Shaping a nanobody against a PTS sugar transporter subunit IIB

The target was subunit IIB of a PTS sugar transporter from an unclassified Paenibacillus, or possibly one domain of that protein.

Target sequence: MNVSVVCSLGLGTSFLLRLQTEQIFKDHGIPAIIQHIDLMTARSTVSDLYITTINHEFDPLGNKGTVVLIENVLDIDELKGKIDHFLKENNYV

Starting nanobody sequence: QVQLQESGGGLVQAGGSLRLSCAASGSDFRKLLAGWYRQAPGKQREFVAISFRELLYVAGSVKGRFTISRDNAKNTVYLQMNSLEPEDTAVYYCNVVEKNTEYWGQGTQVTVSA

The site was largely nonpolar. It comprised the target's helical residues Leu11, Gly12, Thr13, Phe15, Leu16, Leu19, Gln20 and Ile76, together with the loop residues Leu9, Gly10 and Glu71 to Leu74. Numbering is sequential along each chain and follows no antibody scheme. All structures and binding effects described here were predicted by computation, not measured.

In the starting model, the nanobody's framework and CDR2 covered the helical surface, CDR1 contributed Leu33, and CDR3 met the loops. Each variant was made from the best design so far and compared with it. Substitutions always refer to the nanobody.

The first variant, p.Arg53Lys, was predicted to be tolerated, with no clear gain. Arg53 in CDR2 had only brushed the target's Leu74 and Ile76, and lysine made no lasting contact. Exchanging one long, positive side chain for another probably mattered little at the rim of the site. Arginine was retained.

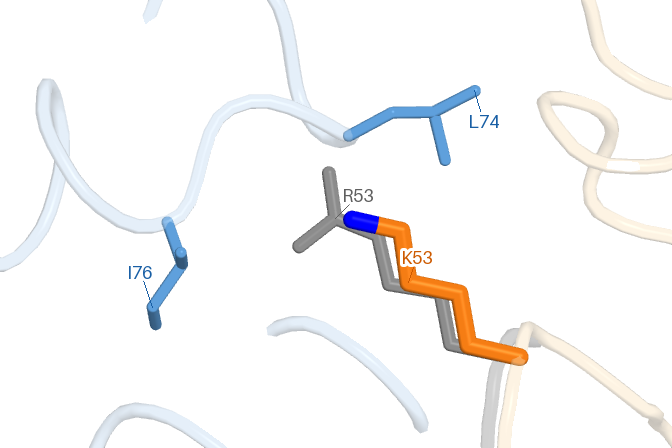
The p.Arg53Lys substitution beside Leu74 and Ile76, with the old side chain in gray, the new one in orange and target residues in blue. Here and below, any dashes link polar atoms that lie close in one sampled model; the text follows the consensus of the predictions, so the two can differ.

With p.Leu33His + p.Lys99Gln, the modelled interface deteriorated. Leu33 had rested against the target's Thr13 and Leu16, and Lys99 in CDR3 against Asn72, but the variant could not be placed reliably on the target. A rigid, polar imidazole may have fitted poorly where leucine had been, although the paired changes left the cause open. Neither was kept.

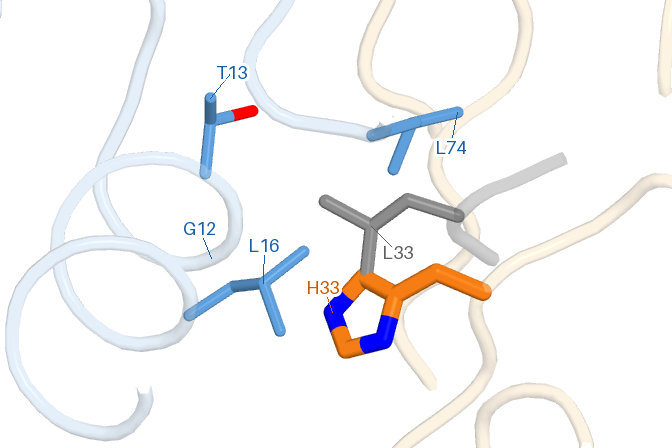
The p.Leu33His substitution with target residues Gly12, Thr13, Leu16 and Leu74.

Predicted affinity decreased for p.Phe52Gln + p.Glu98Asp. The ring of Phe52 in CDR2 had lain against the target's Leu16 and Leu74, whereas Glu98 in CDR3 had only grazed Leu74. No dependable binding arrangement emerged for this variant, which was dropped. Putting a polar amide against nonpolar leucines seemed the likelier cause, but neither substitution was examined alone.

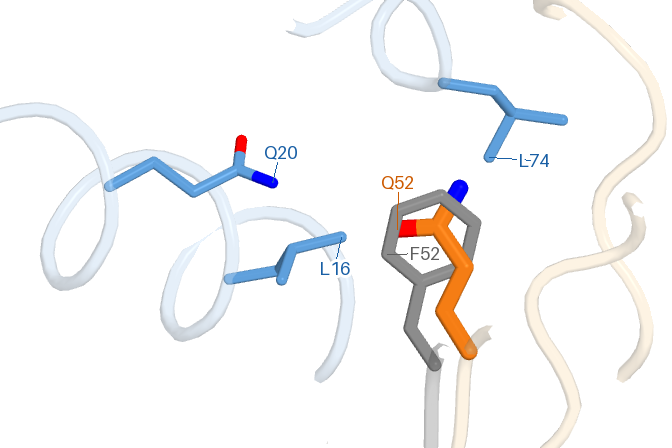
The p.Phe52Gln substitution with target residues Leu16, Gln20 and Leu74.

The substitution p.Leu33Ala greatly improved the modelled interface. Alanine gave up leucine's packing on the target's Thr13 and Leu16, keeping only light contact with Leu16 and Leu74. Meanwhile, Val97 in CDR3 settled against Thr13 and Leu74. Backbone hydrogen bonds also shifted: the nanobody's Tyr37 lost those to Leu11 and Gly12, and its Glu102 switched from Gly10 to Leu11.

Leucine had probably been crowding the interface, so that a smaller side chain let its neighbours fit better. This variant became the best design so far.

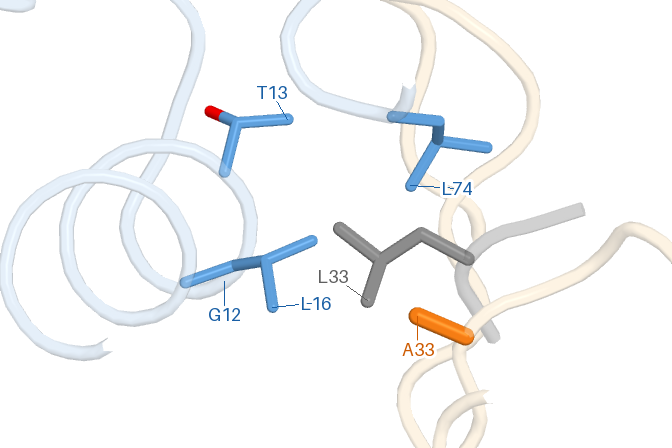
The p.Leu33Ala substitution with target residues Gly12, Thr13, Leu16 and Leu74.

Next, p.Val97Tyr was predicted to be severely damaging. Valine had nestled against the target's Gly12, Thr13 and Leu74, and with tyrosine the complex could not be modelled with confidence. Because glycine has no side chain, a partner can approach its backbone closely, and such a tight space probably could not hold a phenol ring. Valine stayed.

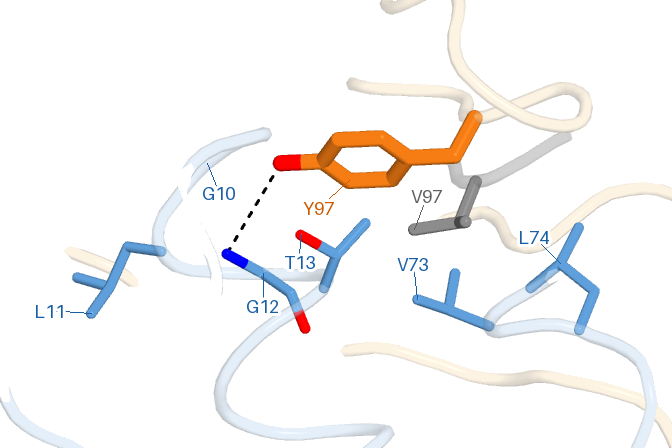
The p.Val97Tyr substitution with target residues Gly10 to Thr13, Val73 and Leu74.

For p.Val97Ile + p.Lys99Asp, predicted affinity increased. Isoleucine, branched like valine but one carbon larger, preserved the contacts with the target's Gly12, Thr13 and Leu74 and also reached Leu16. Lys99 had by then only skimmed Asn72, Val73 and Leu74, whereas the short aspartate packed against Asn72 and hydrogen-bonded to it. Either the fuller packing or the new polar contact could have contributed. Both substitutions joined Ala33 in the best design so far.

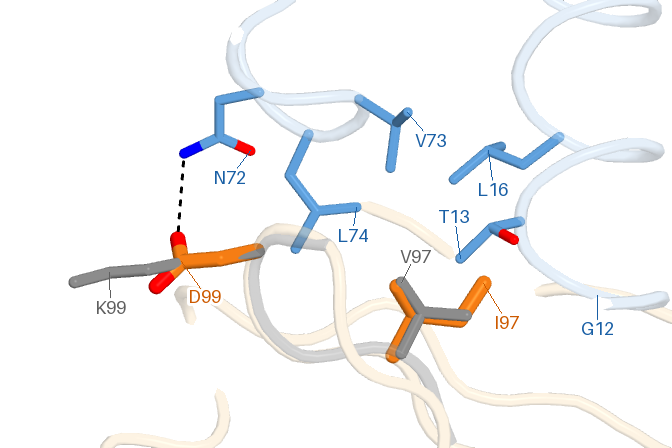
The p.Val97Ile + p.Lys99Asp substitutions with target residues Gly12, Thr13, Leu16 and Asn72 to Leu74.

The modelled interface deteriorated with p.Ile97Met. Methionine still met the target's Gly12, Leu16 and Leu74 but no longer packed on Thr13, which gained a hydrogen bond from the nanobody's Glu102. Nonpolar character alone was evidently insufficient. A flexible, unbranched chain probably filled this space less well than one branched close to the backbone, and isoleucine was kept.

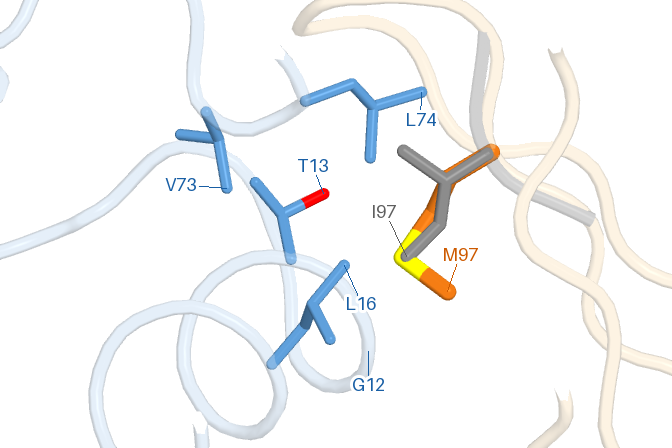
The p.Ile97Met substitution with target residues Gly12, Thr13, Leu16, Val73 and Leu74.

Predicted affinity was essentially unchanged by p.Asn95Leu. At this position at the base of CDR3, asparagine and the similarly sized leucine each made only faint contact with the target's Gly12. Elsewhere, the nanobody's Glu102 gained packing and a hydrogen bond with Thr13, while Ile97 lost contact with Leu16. The amide thus appeared dispensable, but leucine offered no advantage and was not adopted.

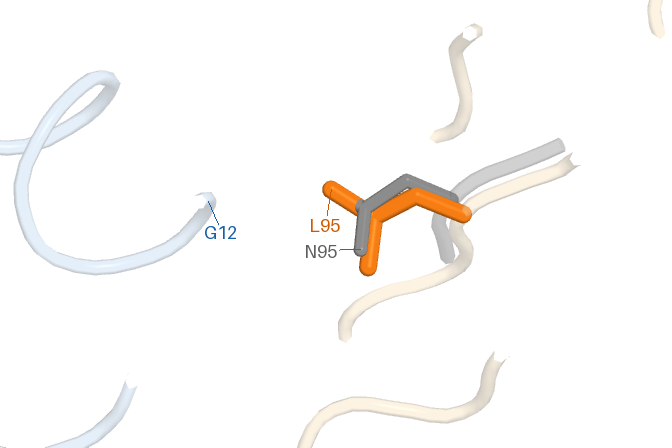
The p.Asn95Leu substitution beside target residue Gly12.

The pair p.Leu32Val + p.Tyr57Asn was predicted to be damaging. In CDR1, valine touched the target's Leu74 as lightly as leucine had. In CDR2, asparagine still lay against Leu19, as tyrosine had, while farther away Asp99 lost its packing on Asn72. A small amide may have covered Leu19 less effectively than an aromatic ring, but these modest contact changes did not settle the cause. Both substitutions were discarded.

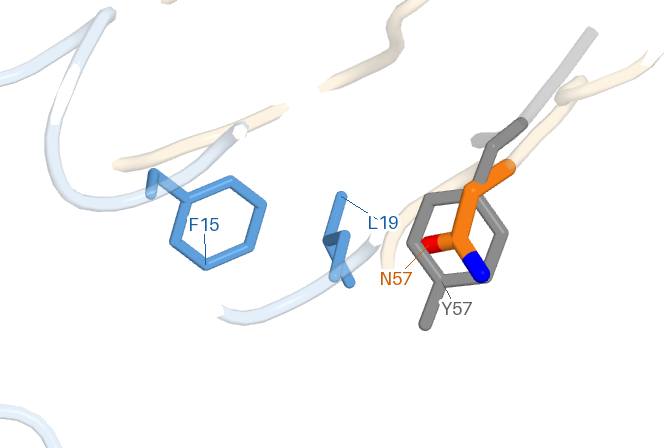
The p.Tyr57Asn substitution with target residues Phe15 and Leu19.

Introducing p.Asn95His decreased predicted affinity. Histidine pressed on the target's Gly12, which asparagine had scarcely reached, but Ile97 lost its own contact with Gly12 and the framework residue Arg45 lost contact with Leu11. Since leucine had been tolerated here, the broader, rigid ring may have displaced its neighbours, gaining a contact at the expense of more useful ones. Asn95 remained.

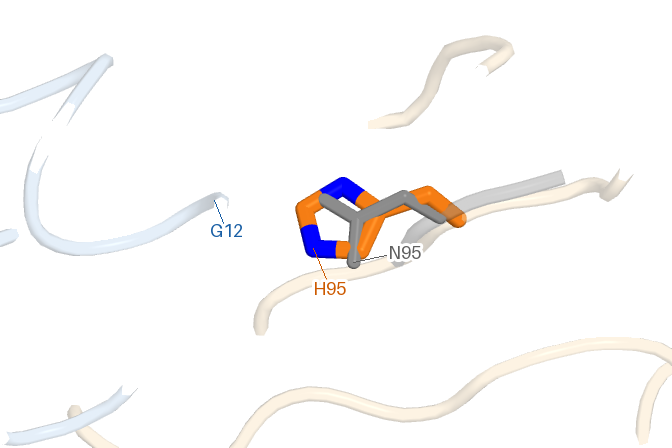
The p.Asn95His substitution beside target residue Gly12.

With p.Asp99Glu + p.Asn100Lys, the modelled interface deteriorated sharply. The longer glutamate still packed on the target's Asn72 but lacked aspartate's hydrogen bond. Asn100 in CDR3 had packed on Leu9 and hydrogen-bonded to the backbone of Glu71 and Val73, whereas lysine merely grazed Leu9 and Glu71. The nanobody's Phe52 also left Leu16, although Glu102 gained a hydrogen bond to Thr13. Both new side chains may have been too long for the loop's polar groups, and neither was carried forward.

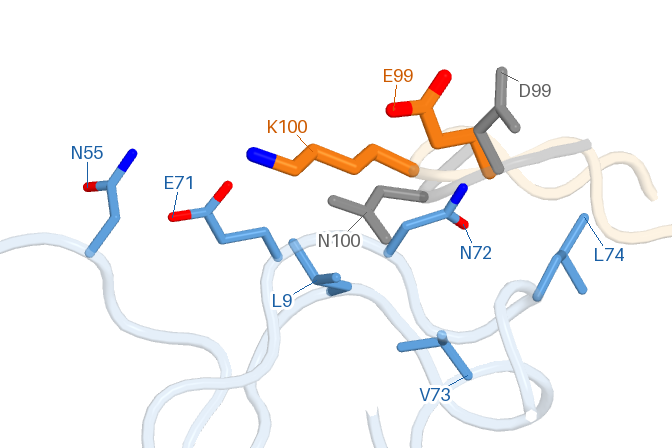
The p.Asp99Glu + p.Asn100Lys substitutions with target residues Leu9, Asn55 and Glu71 to Leu74.

On its own, p.Asn100Leu caused a large decrease in predicted affinity. Leucine maintained the packing on the target's Leu9, but its side chain could not hydrogen-bond to Glu71 or Val73. Contacts of Phe52 with Leu16 and of Asp99 with Asn72 diminished too, and a Glu102 hydrogen bond to Thr13 did not compensate. As leucine is close to asparagine in size, the result pointed to the amide as the important feature. Asparagine was retained.

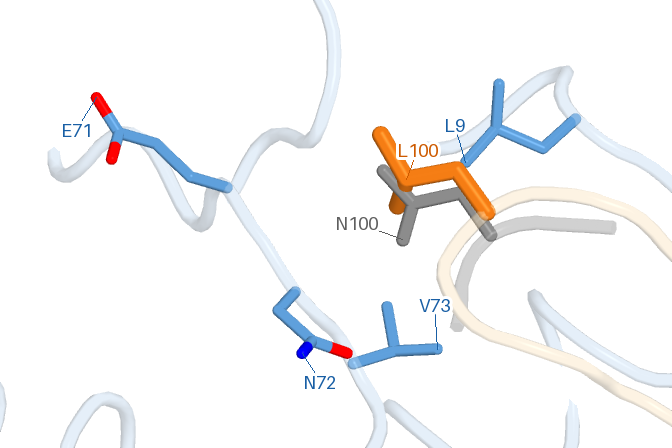
The p.Asn100Leu substitution with target residues Leu9 and Glu71 to Val73.

The variant p.Asn100Ser was predicted to be highly damaging. Serine made only marginal contact with the target's Leu9 and Glu71, and the backbone hydrogen bonds disappeared. Again Asp99 lost its packing on Asn72 while Glu102 bonded to Thr13. Polarity was apparently not enough, since a short hydroxyl probably lacked the reach and geometry of the amide. Serine was set aside.

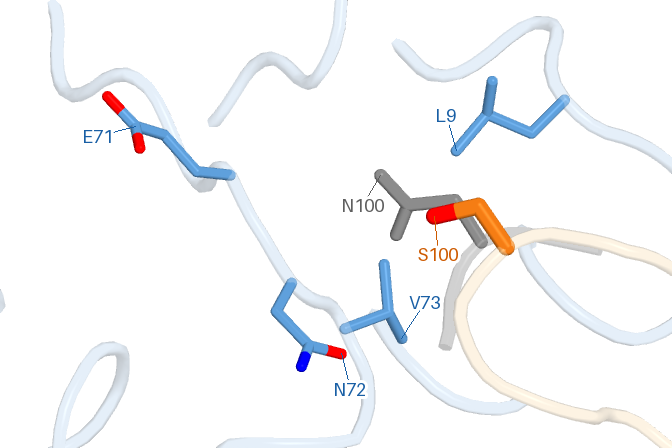
The p.Asn100Ser substitution with target residues Leu9 and Glu71 to Val73.

For p.Asn100Pro, predicted affinity decreased, though less steeply than with leucine or serine. Proline packed on the target's Leu9 without bonding to Glu71 or Val73. Neighbouring Asp99 lost its hydrogen bond to Asn72 but gained packing on Val73 and Leu74, and Ile97 left Thr13 as Glu102 bonded to it. The new packing may have partly offset the missing amide, but proline was not adopted.

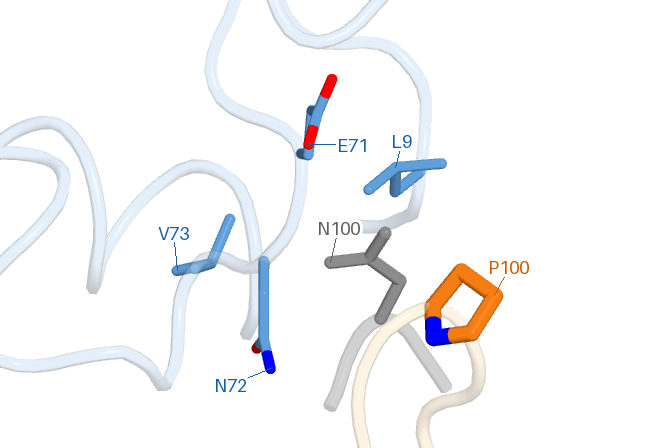
The p.Asn100Pro substitution with target residues Leu9 and Glu71 to Val73.

The combination p.Ala33Phe + p.Ile97Val made the modelled interface deteriorate severely. Ala33 had sat lightly by the target's Leu16 and Leu74, with Ile97 filling the adjoining space, but this variant yielded no trustworthy complex and was dropped. Valine had been accommodated alongside Ala33 earlier, so suspicion fell mainly on phenylalanine, which put bulk where even leucine had seemed too large.

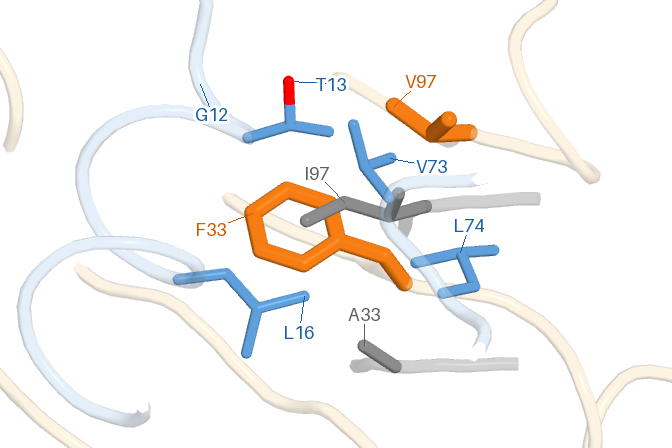
The p.Ala33Phe + p.Ile97Val substitutions with target residues Gly12, Thr13, Leu16, Val73 and Leu74.

The variant p.Tyr57Gly + p.Asp99Lys was predicted to be damaging. Glycine left the target's Leu19 almost untouched, and the restored lysine traded aspartate's hydrogen bond to Asn72 for glancing contacts with Asn72, Val73 and Leu74. Ala33 moved into closer contact with Leu16, but this did not rescue the design. The loss could have come from either position, and neither change was kept.

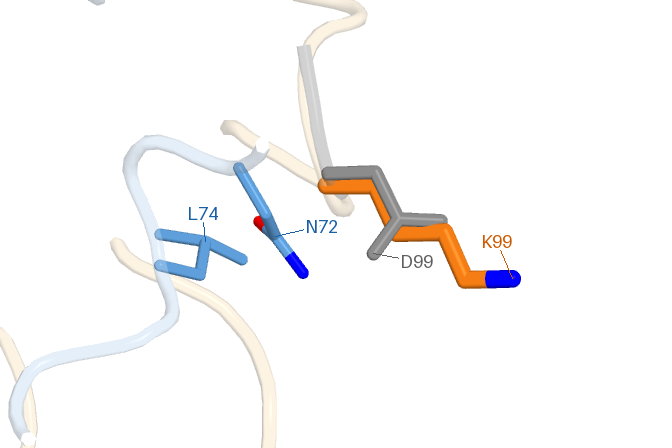
The p.Asp99Lys substitution with target residues Asn72 and Leu74.

The best design overall was therefore p.Leu33Ala + p.Val97Ile + p.Lys99Asp. Its modelled interface was greatly improved over the starting one, although it was predicted with only moderate confidence.

Final nanobody sequence: QVQLQESGGGLVQAGGSLRLSCAASGSDFRKLAAGWYRQAPGKQREFVAISFRELLYVAGSVKGRFTISRDNAKNTVYLQMNSLEPEDTAVYYCNVIEDNTEYWGQGTQVTVSA

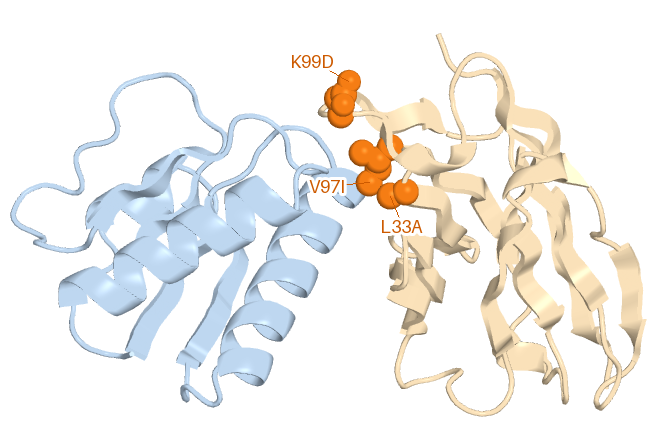
The final complex, with the target in pale blue, the nanobody in pale orange and the side chains that differ from the start as orange spheres.

Taken together, the predictions favored a closely fitted nonpolar centre bordered by precise hydrogen bonds. Nanobody position 33 did best with the small alanine, and position 97 with a branched aliphatic residue against the target's Gly12, Thr13, Leu16 and Leu74. Along the target's loop, Asn100 was preferred over every replacement tried, probably for its bonds to the Glu71 and Val73 backbone. Asp99 suited Asn72, though its contribution was never isolated.

Aromatic Phe52 over the target's Leu16 and Leu74, and Tyr57 over Leu19, appeared worth keeping, on the evidence of paired substitutions only. The nanobody's Tyr37, Arg45, Phe47, Ile50, Leu55 and Trp104 supplied further packing on the helical surface, and Glu102 bonded to the backbone of Leu11 to Thr13, but these positions were not varied. Lysine was tolerated at 53 and leucine at 95. The predictions argued against rings at 33, 95 or 97, an unbranched chain at 97, and above all the loss of the amide at 100.